Side-chain changes in a minibinder against a STAS domain

The target was a STAS domain-containing protein from Actinophytocola sp., and its sequence here may represent a single domain: MNNPVRTEDPSDPTPGVEAMATAPPIEFEIDEPAADAVVIRPIGDLDLLTAALLREALLPHVERSGHRVVLDLTGIGFLGSAGLSELVAANEAAAANGSTLLLVASTRAVLRPIEITGLSPLFRMFESTDAALADV

The starting design was a minibinder of 67 residues: EEAEAAEEIRREIREFLELAEDELEYARRRAAAAGGGSEEERKIERQILPNFLYLFYIFIYIRRNRN

Modelled complex:
């Protein structure tokens, strides 16, 4: 940081370079409440820059036959078209692998884009993770 | 009957287009906040369009198979 030519020194907190390389912040809280269930809670925005990270987070779980994959969208501040496309793809992948995608969607930021695009009938949607986990 | 169905579809398409405009505005604000100019805004807008075309195809497909 102190050297104008060296912004890549890992011992110097230069988040600008690495933050720009990894782009918008999105975090994943992952919990396994049962042997056949996972709860994945992304925190941030689902847009062009983060949709692939969601795909990577979901893929190992939707590929597990017999698994319930609860995607908790309550931490999402913006659900863009790239995020919507990923939800459709994840739902199709779950169906193809014999797993189940369960969406927790209760905020306007998430419900509005899903409803307006007419995607609601494709998804199993719940107001809470407790409701989604009880669906068995 | 057919007129009501056509009007409902038009309303849904208007809402779909409004959603697309909202995302384009979100993207413009994000690019402006990051210091990007109009060129960066247009680049991001062009990356959003294919996603909306895909979603529109799904939207039409679902309506054609609704019974």
């Amino acid at each position: 940081m102190n050297n104008p030519v060296r912004t890549e020194d890992p011992s110097d907190p230069t988040p600008g370079v690495e933050a720009m390389a990894t782009a918008p912040p999105i975090e994943f809280e992952i919990d396994e409440p049962a042997a056949d269930a996972v709860v994945i809670r992304p925190i941030g925005d689902l847009d062009l820059l983060t949709a692939a990270l969601l795909r990577e987070a979901l893929l190992p779980h939707v590929e597990r036959s017999g698994h319930r994959v609860v995607l908790d969208l309550t931490g999402i501040g913006f659900l863009g078209s790239a995020g919507l496309s990923e939800l459709v793809a994840a739902n199709e992948a779950a169906a193809a692998n014999g797993s189940t995608l369960l969406l927790v969607a209760s905020t306007r930021a998430v419900l509005r884009p899903i409803e307006i695009t007419g995607l609601s009938p494709l998804f199993r949607m719940f107001e809470s993770t407790d409701a989604a986990l009880a669906d068995v | 009957e057919e007129a009501e169905a056509a009007e409902e579809i038009r309303r849904e398409i208007r809402e779909f287009l409004e959603l697309a405009e909202d995302e384009l505005e979100y993207a413009r604000r994000r690019a402006a906040a990051a210091g990007g100019g109009s060129e960066e805004e247009r680049k991001i807008e062009r990356q959003i369009l294919p996603n909306f075309l895909y979603l529109f195809y799904i939207f039409i497909y679902i309506r054609r198979n609704r019974n």

The site on the target combined a hydrophobic surface, including L84, V88, P113, I116 and L119, with a stretch of small residues, G80, S81 and A82, near F78 and S85. Charge came from D45 and D47, in a loop that also carried L48, and from the helical residue R112. The binder's first helix ran from target I116 past S81 to the acidic loop, and its second ran from L48 past S81 toward V88. All structures and binding effects described here were computed, so they are plausible estimates and not measurements.

The first mutant, E23L, was expected to be a much weaker binder than the starting design. In the first helix, binder E23 had rested against target F78, G80 and S81, hydrogen bonding to both the backbone and side chain of S81. With leucine, the binder could not be placed reliably on the target. Leucine cannot accept those hydrogen bonds, which suggests that they anchored the complex. The starting design remained the current lead.

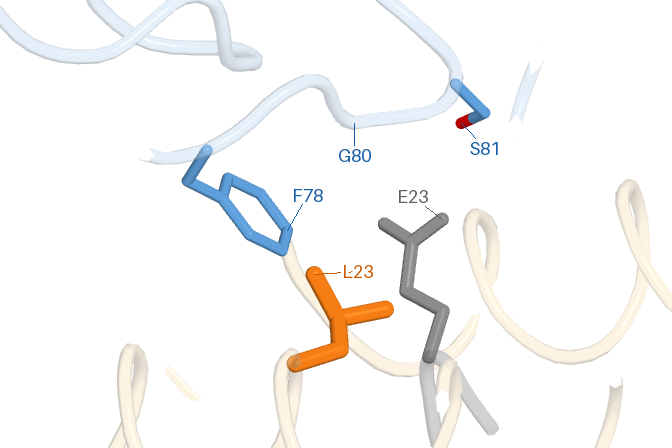
E23L is shown beside target F78, G80 and S81, with the old side chain in gray, the new one in orange and target residues in blue. Each close-up shows one of several predicted models, with close polar atoms joined by dashes; only those that persist from model to model count as bonds in the text.

The change N51H, in the second helix, was expected to help. Like the asparagine, histidine lay against target S81 and A82, but it also formed a hydrogen bond with S85, probably because its ring carries a polar atom farther out. Elsewhere, binder Y26 settled against target D45, and binder I58 reached target L119. This mutant became the current lead, and N51H was carried forward.

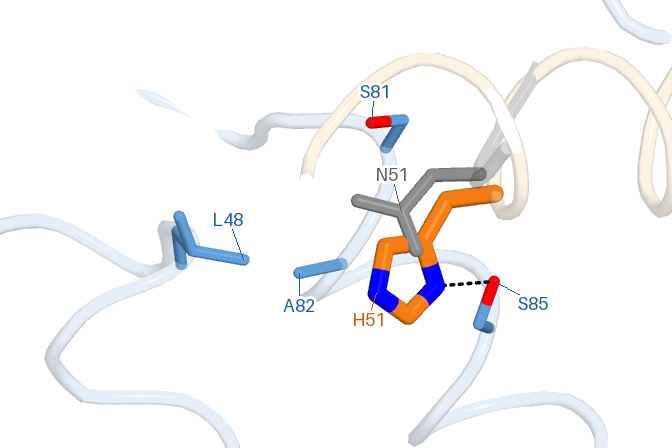
N51H is shown with target L48, S81, A82 and S85.

For F16Y/Y26F, both in the first helix, the predicted effect was negative. Either ring at binder position 16 touched target T117. At position 26, removing the hydroxyl ended the hydrogen bonds and packing with target D45 and D47, leaving only the contact with F78. The cost could not be assigned to either change alone.

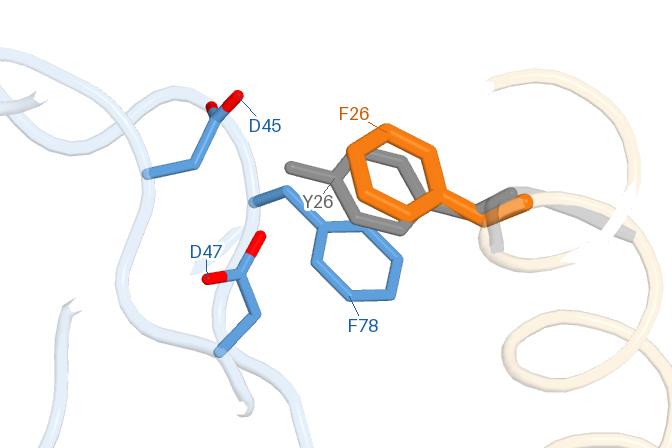
Y26F is shown with target D45, D47 and F78.

G35R was inferior to the current lead by the score. Neither residue at this binder loop position made lasting contact with the target, so the contacts offered no explanation. Glycine may have allowed a backbone turn that larger residues adopt less easily.

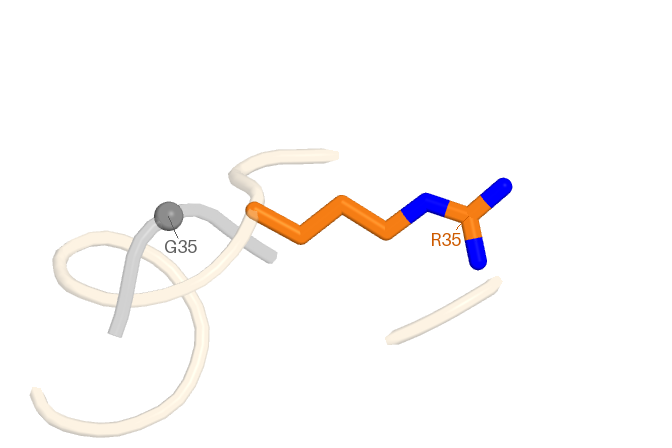
G35R is shown with no target residue near enough to draw.

The pair Y26Q/G35Y was expected to hurt. Binder Q26 still touched target F78 but no longer engaged D45 or D47, and the salt bridge from binder D22 to target R112 disappeared. Y35 stayed clear of the target. The lost polar contacts, the replacement of the loop glycine, or both could have been responsible.

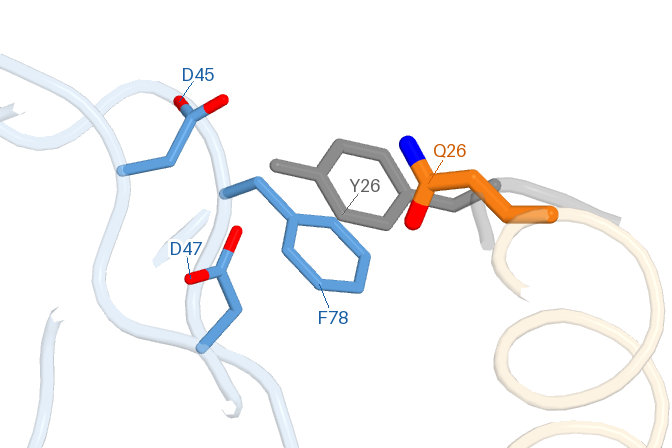
Y26Q appears beside target D45, D47 and F78.

Y54F, in the second helix, was expected to bind about as well as the current lead. Phenylalanine kept the tyrosine's contact with target S85 and added V88, while packing was lost between binder E15 and target I116 and between binder Y26 and target D45. The hydroxyl at position 54 seemed dispensable, but the change was not kept.

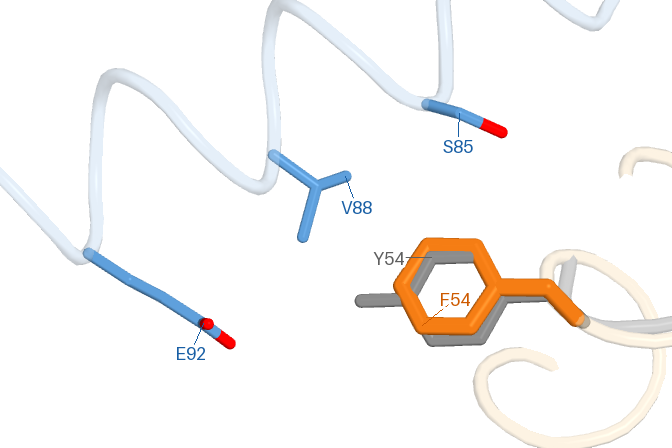
Y54F is shown with target S85, V88 and E92.

The predicted effect of Y26V was neutral. The short valine made no persistent contact with the target, giving up the tyrosine's hydrogen bonds to D45 and D47 and its packing against F78. Binder E15 also left target I116. Evidently the tyrosine contributed less than its contacts suggested, perhaps because exposed hydrogen bonds merely replace bonds to water. This also cast doubt on position 26 as the cause of the earlier setbacks. The current lead retained Y26.

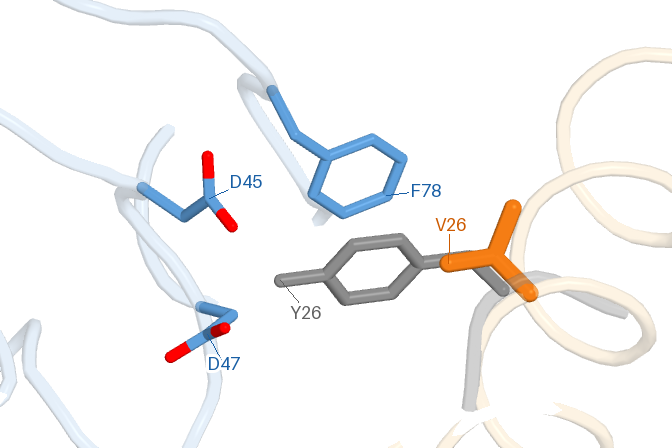
Y26V is shown with target D45, D47 and F78.

F16Y/L55D was expected to be a far weaker binder, and no dependable arrangement of the complex emerged. In the current lead, binder F16 touched target T117, while L55 in the second helix nestled against target S81 and L84. Burying an aspartate there would strip water from a charge without supplying a partner. That was a likely cause, although L55D was not tested apart from F16Y.

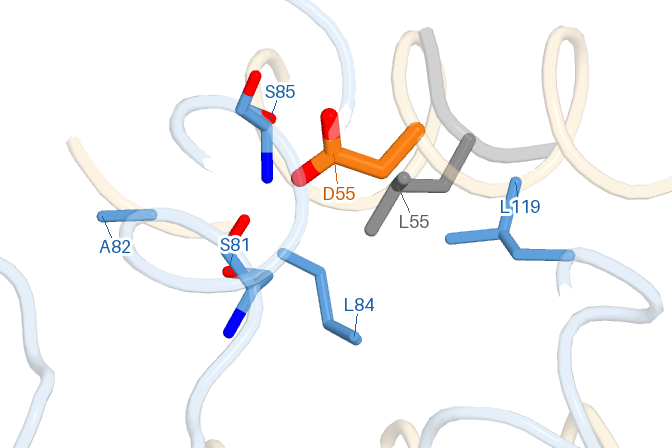
L55D, overlaid on the earlier design's pose, is shown with target S81, A82, L84, S85 and L119.

In the first helix, L19N was expected to hurt. The leucine had covered target P113 and I116, whereas asparagine touched only I116. Binder D22 also lost its salt bridge to target R112, and binder Y26 no longer packed against the target aspartates. A small polar amide was probably a poor match for this nonpolar patch.

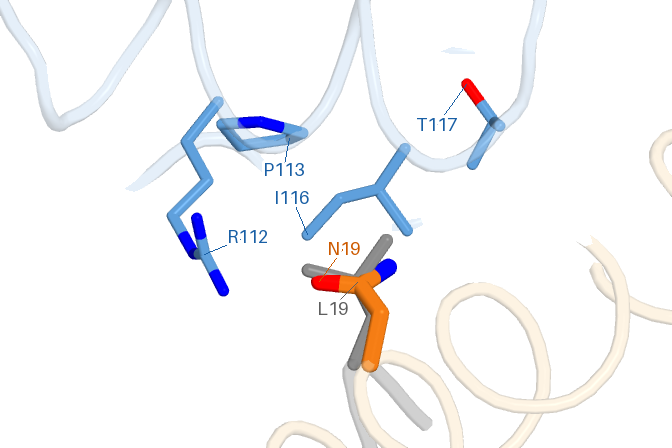
L19N is shown with target R112, P113, I116 and T117.

The mutant E12R/F56L, with a change in each helix, was inferior by the score. Neither original residue had held steady contact with the target. R12 gained hydrogen bonds to the backbone of target E115 and I116, while L56 remained outside the interface. However, binder I58 parted from target L119, and binder F59 from target T117. The new polar bonds may not have repaid that lost packing, though which change disturbed it was unclear.

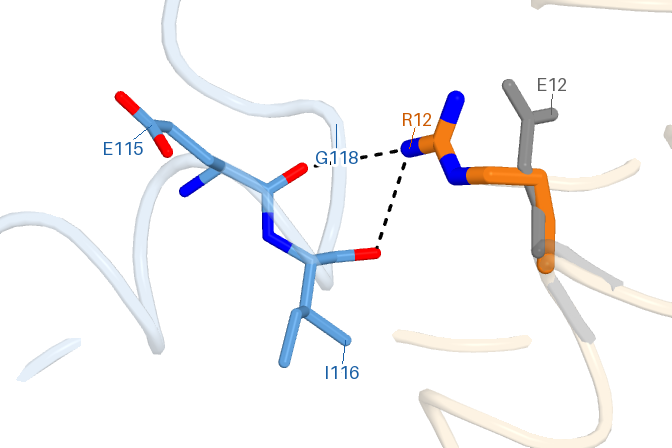
E12R appears with target E115, I116 and G118.

E15P/Y26F was expected to be a weaker binder. Binder E15 had leaned on target I116, which the proline only grazed. F26 again kept target F78 but lost the aspartates, and binder F59 gained contact with target G118. Proline lacks the amide hydrogen that a helix needs and may have distorted the first helix, but its effect was not isolated.

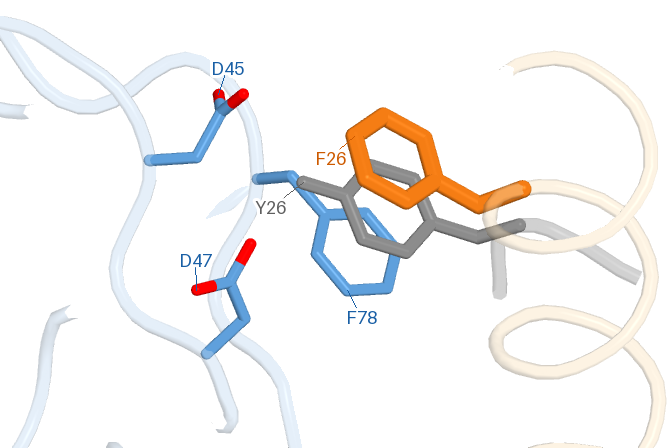
Y26F is drawn beside target D45, D47 and F78.

For L19E, the predicted effect was strongly negative. Glutamate preserved the leucine's contacts with target P113 and I116 and even added a salt bridge to R112, while only the packing of binder Y26 against target D45 was lost. Those contacts alone did not explain so large a drop. Taken with L19N, the result suggested that this patch favored a hydrophobic partner, and that partly burying a charge cost more than the salt bridge returned.

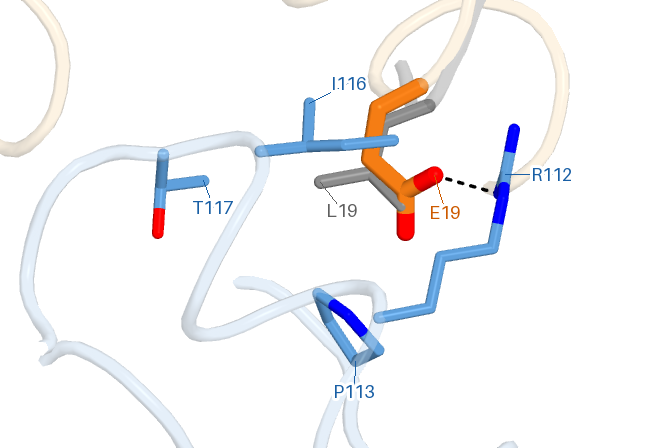
L19E is shown with target R112, P113, I116 and T117.

In the second helix, Q47E/H51M was expected to hurt greatly. Binder position 47 touched target L48 before and after. M51 kept target S81 and A82 and added L48, but gave up the histidine's hydrogen bond to S85. That loss may have mattered, as may the new negative charge near the target's acidic loop.

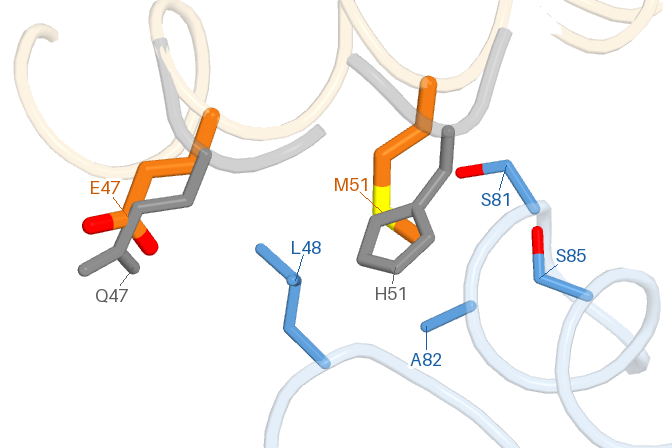
H51M and Q47E are shown with target L48, S81, A82 and S85.

A33V/I44K had a negative predicted effect. Binder position 33, in the first helix, made no lasting target contact with either residue. In the second helix, I44 had brushed target L48, and lysine only skimmed L48 and L49. Binder E15 lost its contact with target I116. These small differences gave no clear reason for the result.

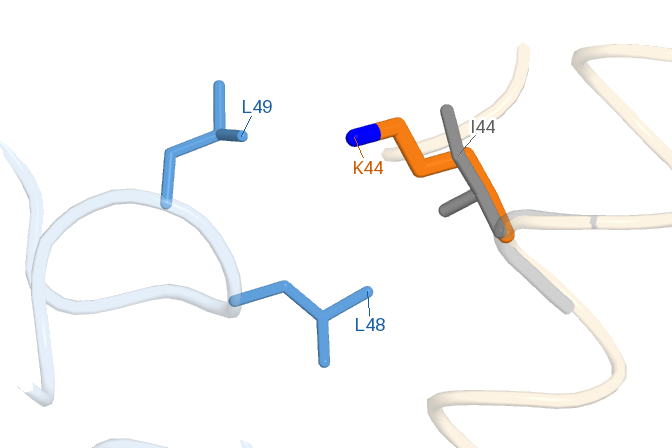
I44K is shown near target L48 and L49.

By the score, Y26W/L55H was far inferior to the current lead. W26 kept a hydrogen bond to target D45 and lay against D47 and F78. H55 retained the leucine's contacts and added hydrogen bonds to target S81 and S85. Other contacts appeared too, including a salt bridge from binder E18 to target R112. Yet binder Y54, I58 and F59 lost their packing against target S85, V88 and T117, respectively. A polar ring at position 55 may have unseated the second helix, although the tryptophan could have contributed.

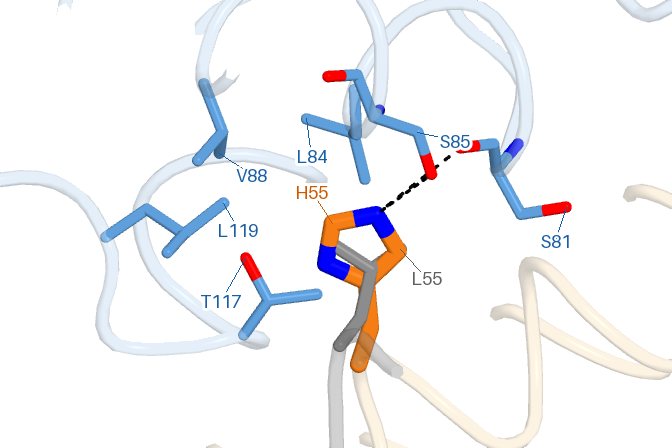
L55H is shown among target S81, L84, S85, V88, T117 and L119.

D22Q/I58F was expected to be a much weaker binder. In the first helix, neutral Q22 scarcely reached target R112, with which D22 had formed a salt bridge. In the second, F58 kept the isoleucine's contacts with target V88 and L119 and added L122. Binder R30 also lost its salt bridge to target D45. Weaker charge pairing and crowding by the larger ring were both plausible causes.

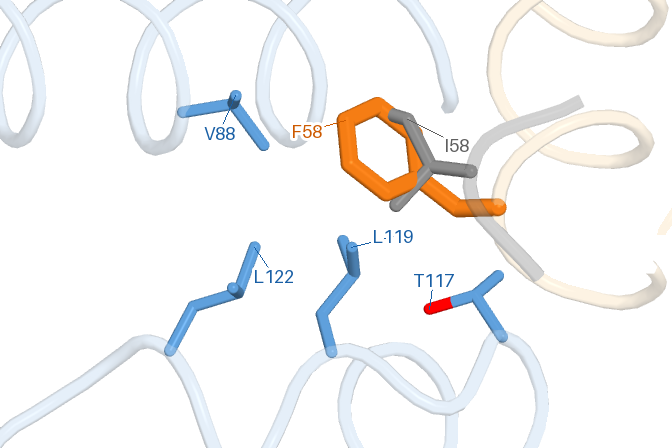
I58F is shown with target V88, T117, L119 and L122.

D22E/Y26R was expected to be a stronger binder, and it became the current lead. E22 maintained the salt bridge to target R112. R26 replaced the tyrosine's hydrogen bonds with salt bridges to target D45 and D47 while still lying against F78. Binder R30 gave up its own bridges to those aspartates, and binder E15 left target I116. Arginine plausibly suited position 26 by offering a charged tip to the acids and an aliphatic stem to the ring, but the longer acid at position 22 may have shared in the gain.

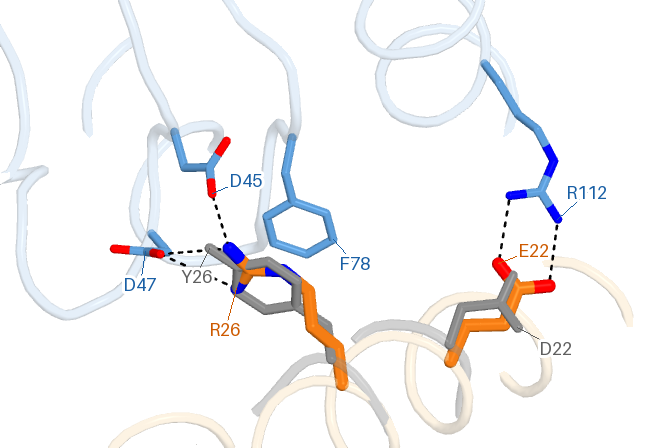
Y26R and D22E are shown with target D45, D47, F78 and R112.

The best design overall, D22E/Y26R/N51H, had a confidently predicted interface and was expected to be a much stronger binder than the start. Its sequence was: EEAEAAEEIRREIREFLELAEEELERARRRAAAAGGGSEEERKIERQILPHFLYLFYIFIYIRRNRN

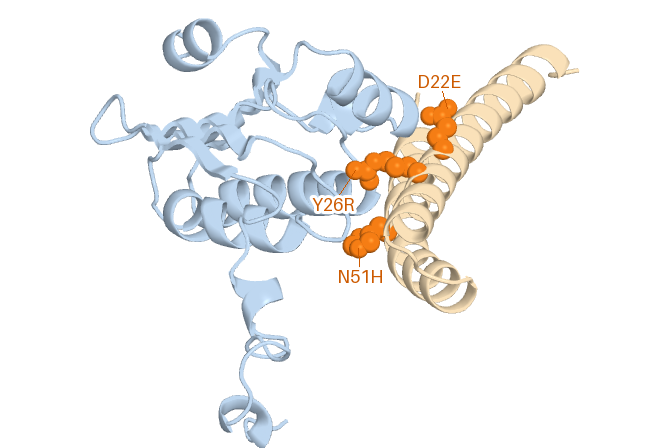
The whole final complex is shown with the target in pale blue, the binder in pale orange and the side chains that differ from the start as orange spheres.

Against this target, the predictions favored polar groups matched to particular partners. These were binder E23 at target S81, a histidine at binder position 51 reaching target S85, and, as a pair, an acid at position 22 facing target R112 and an arginine at position 26 facing target D45 and D47. Around them lay hydrophobic binder residues: L19 on target P113 and I116, F52 and L55 on S81, L55 also on L84, I58 on V88, and F16 and F59 on T117. Binder position 54 accepted either tyrosine or phenylalanine.

The predictions disfavored leucine in place of binder E23, polar or charged residues at position 19, and replacement of the loop glycine at position 35. On the less direct evidence of paired changes, they also argued against polar residues at position 55 and proline in the first helix. Added hydrogen bonds or salt bridges brought no predicted benefit when they came at the expense of a hydrophobic side chain or its packing.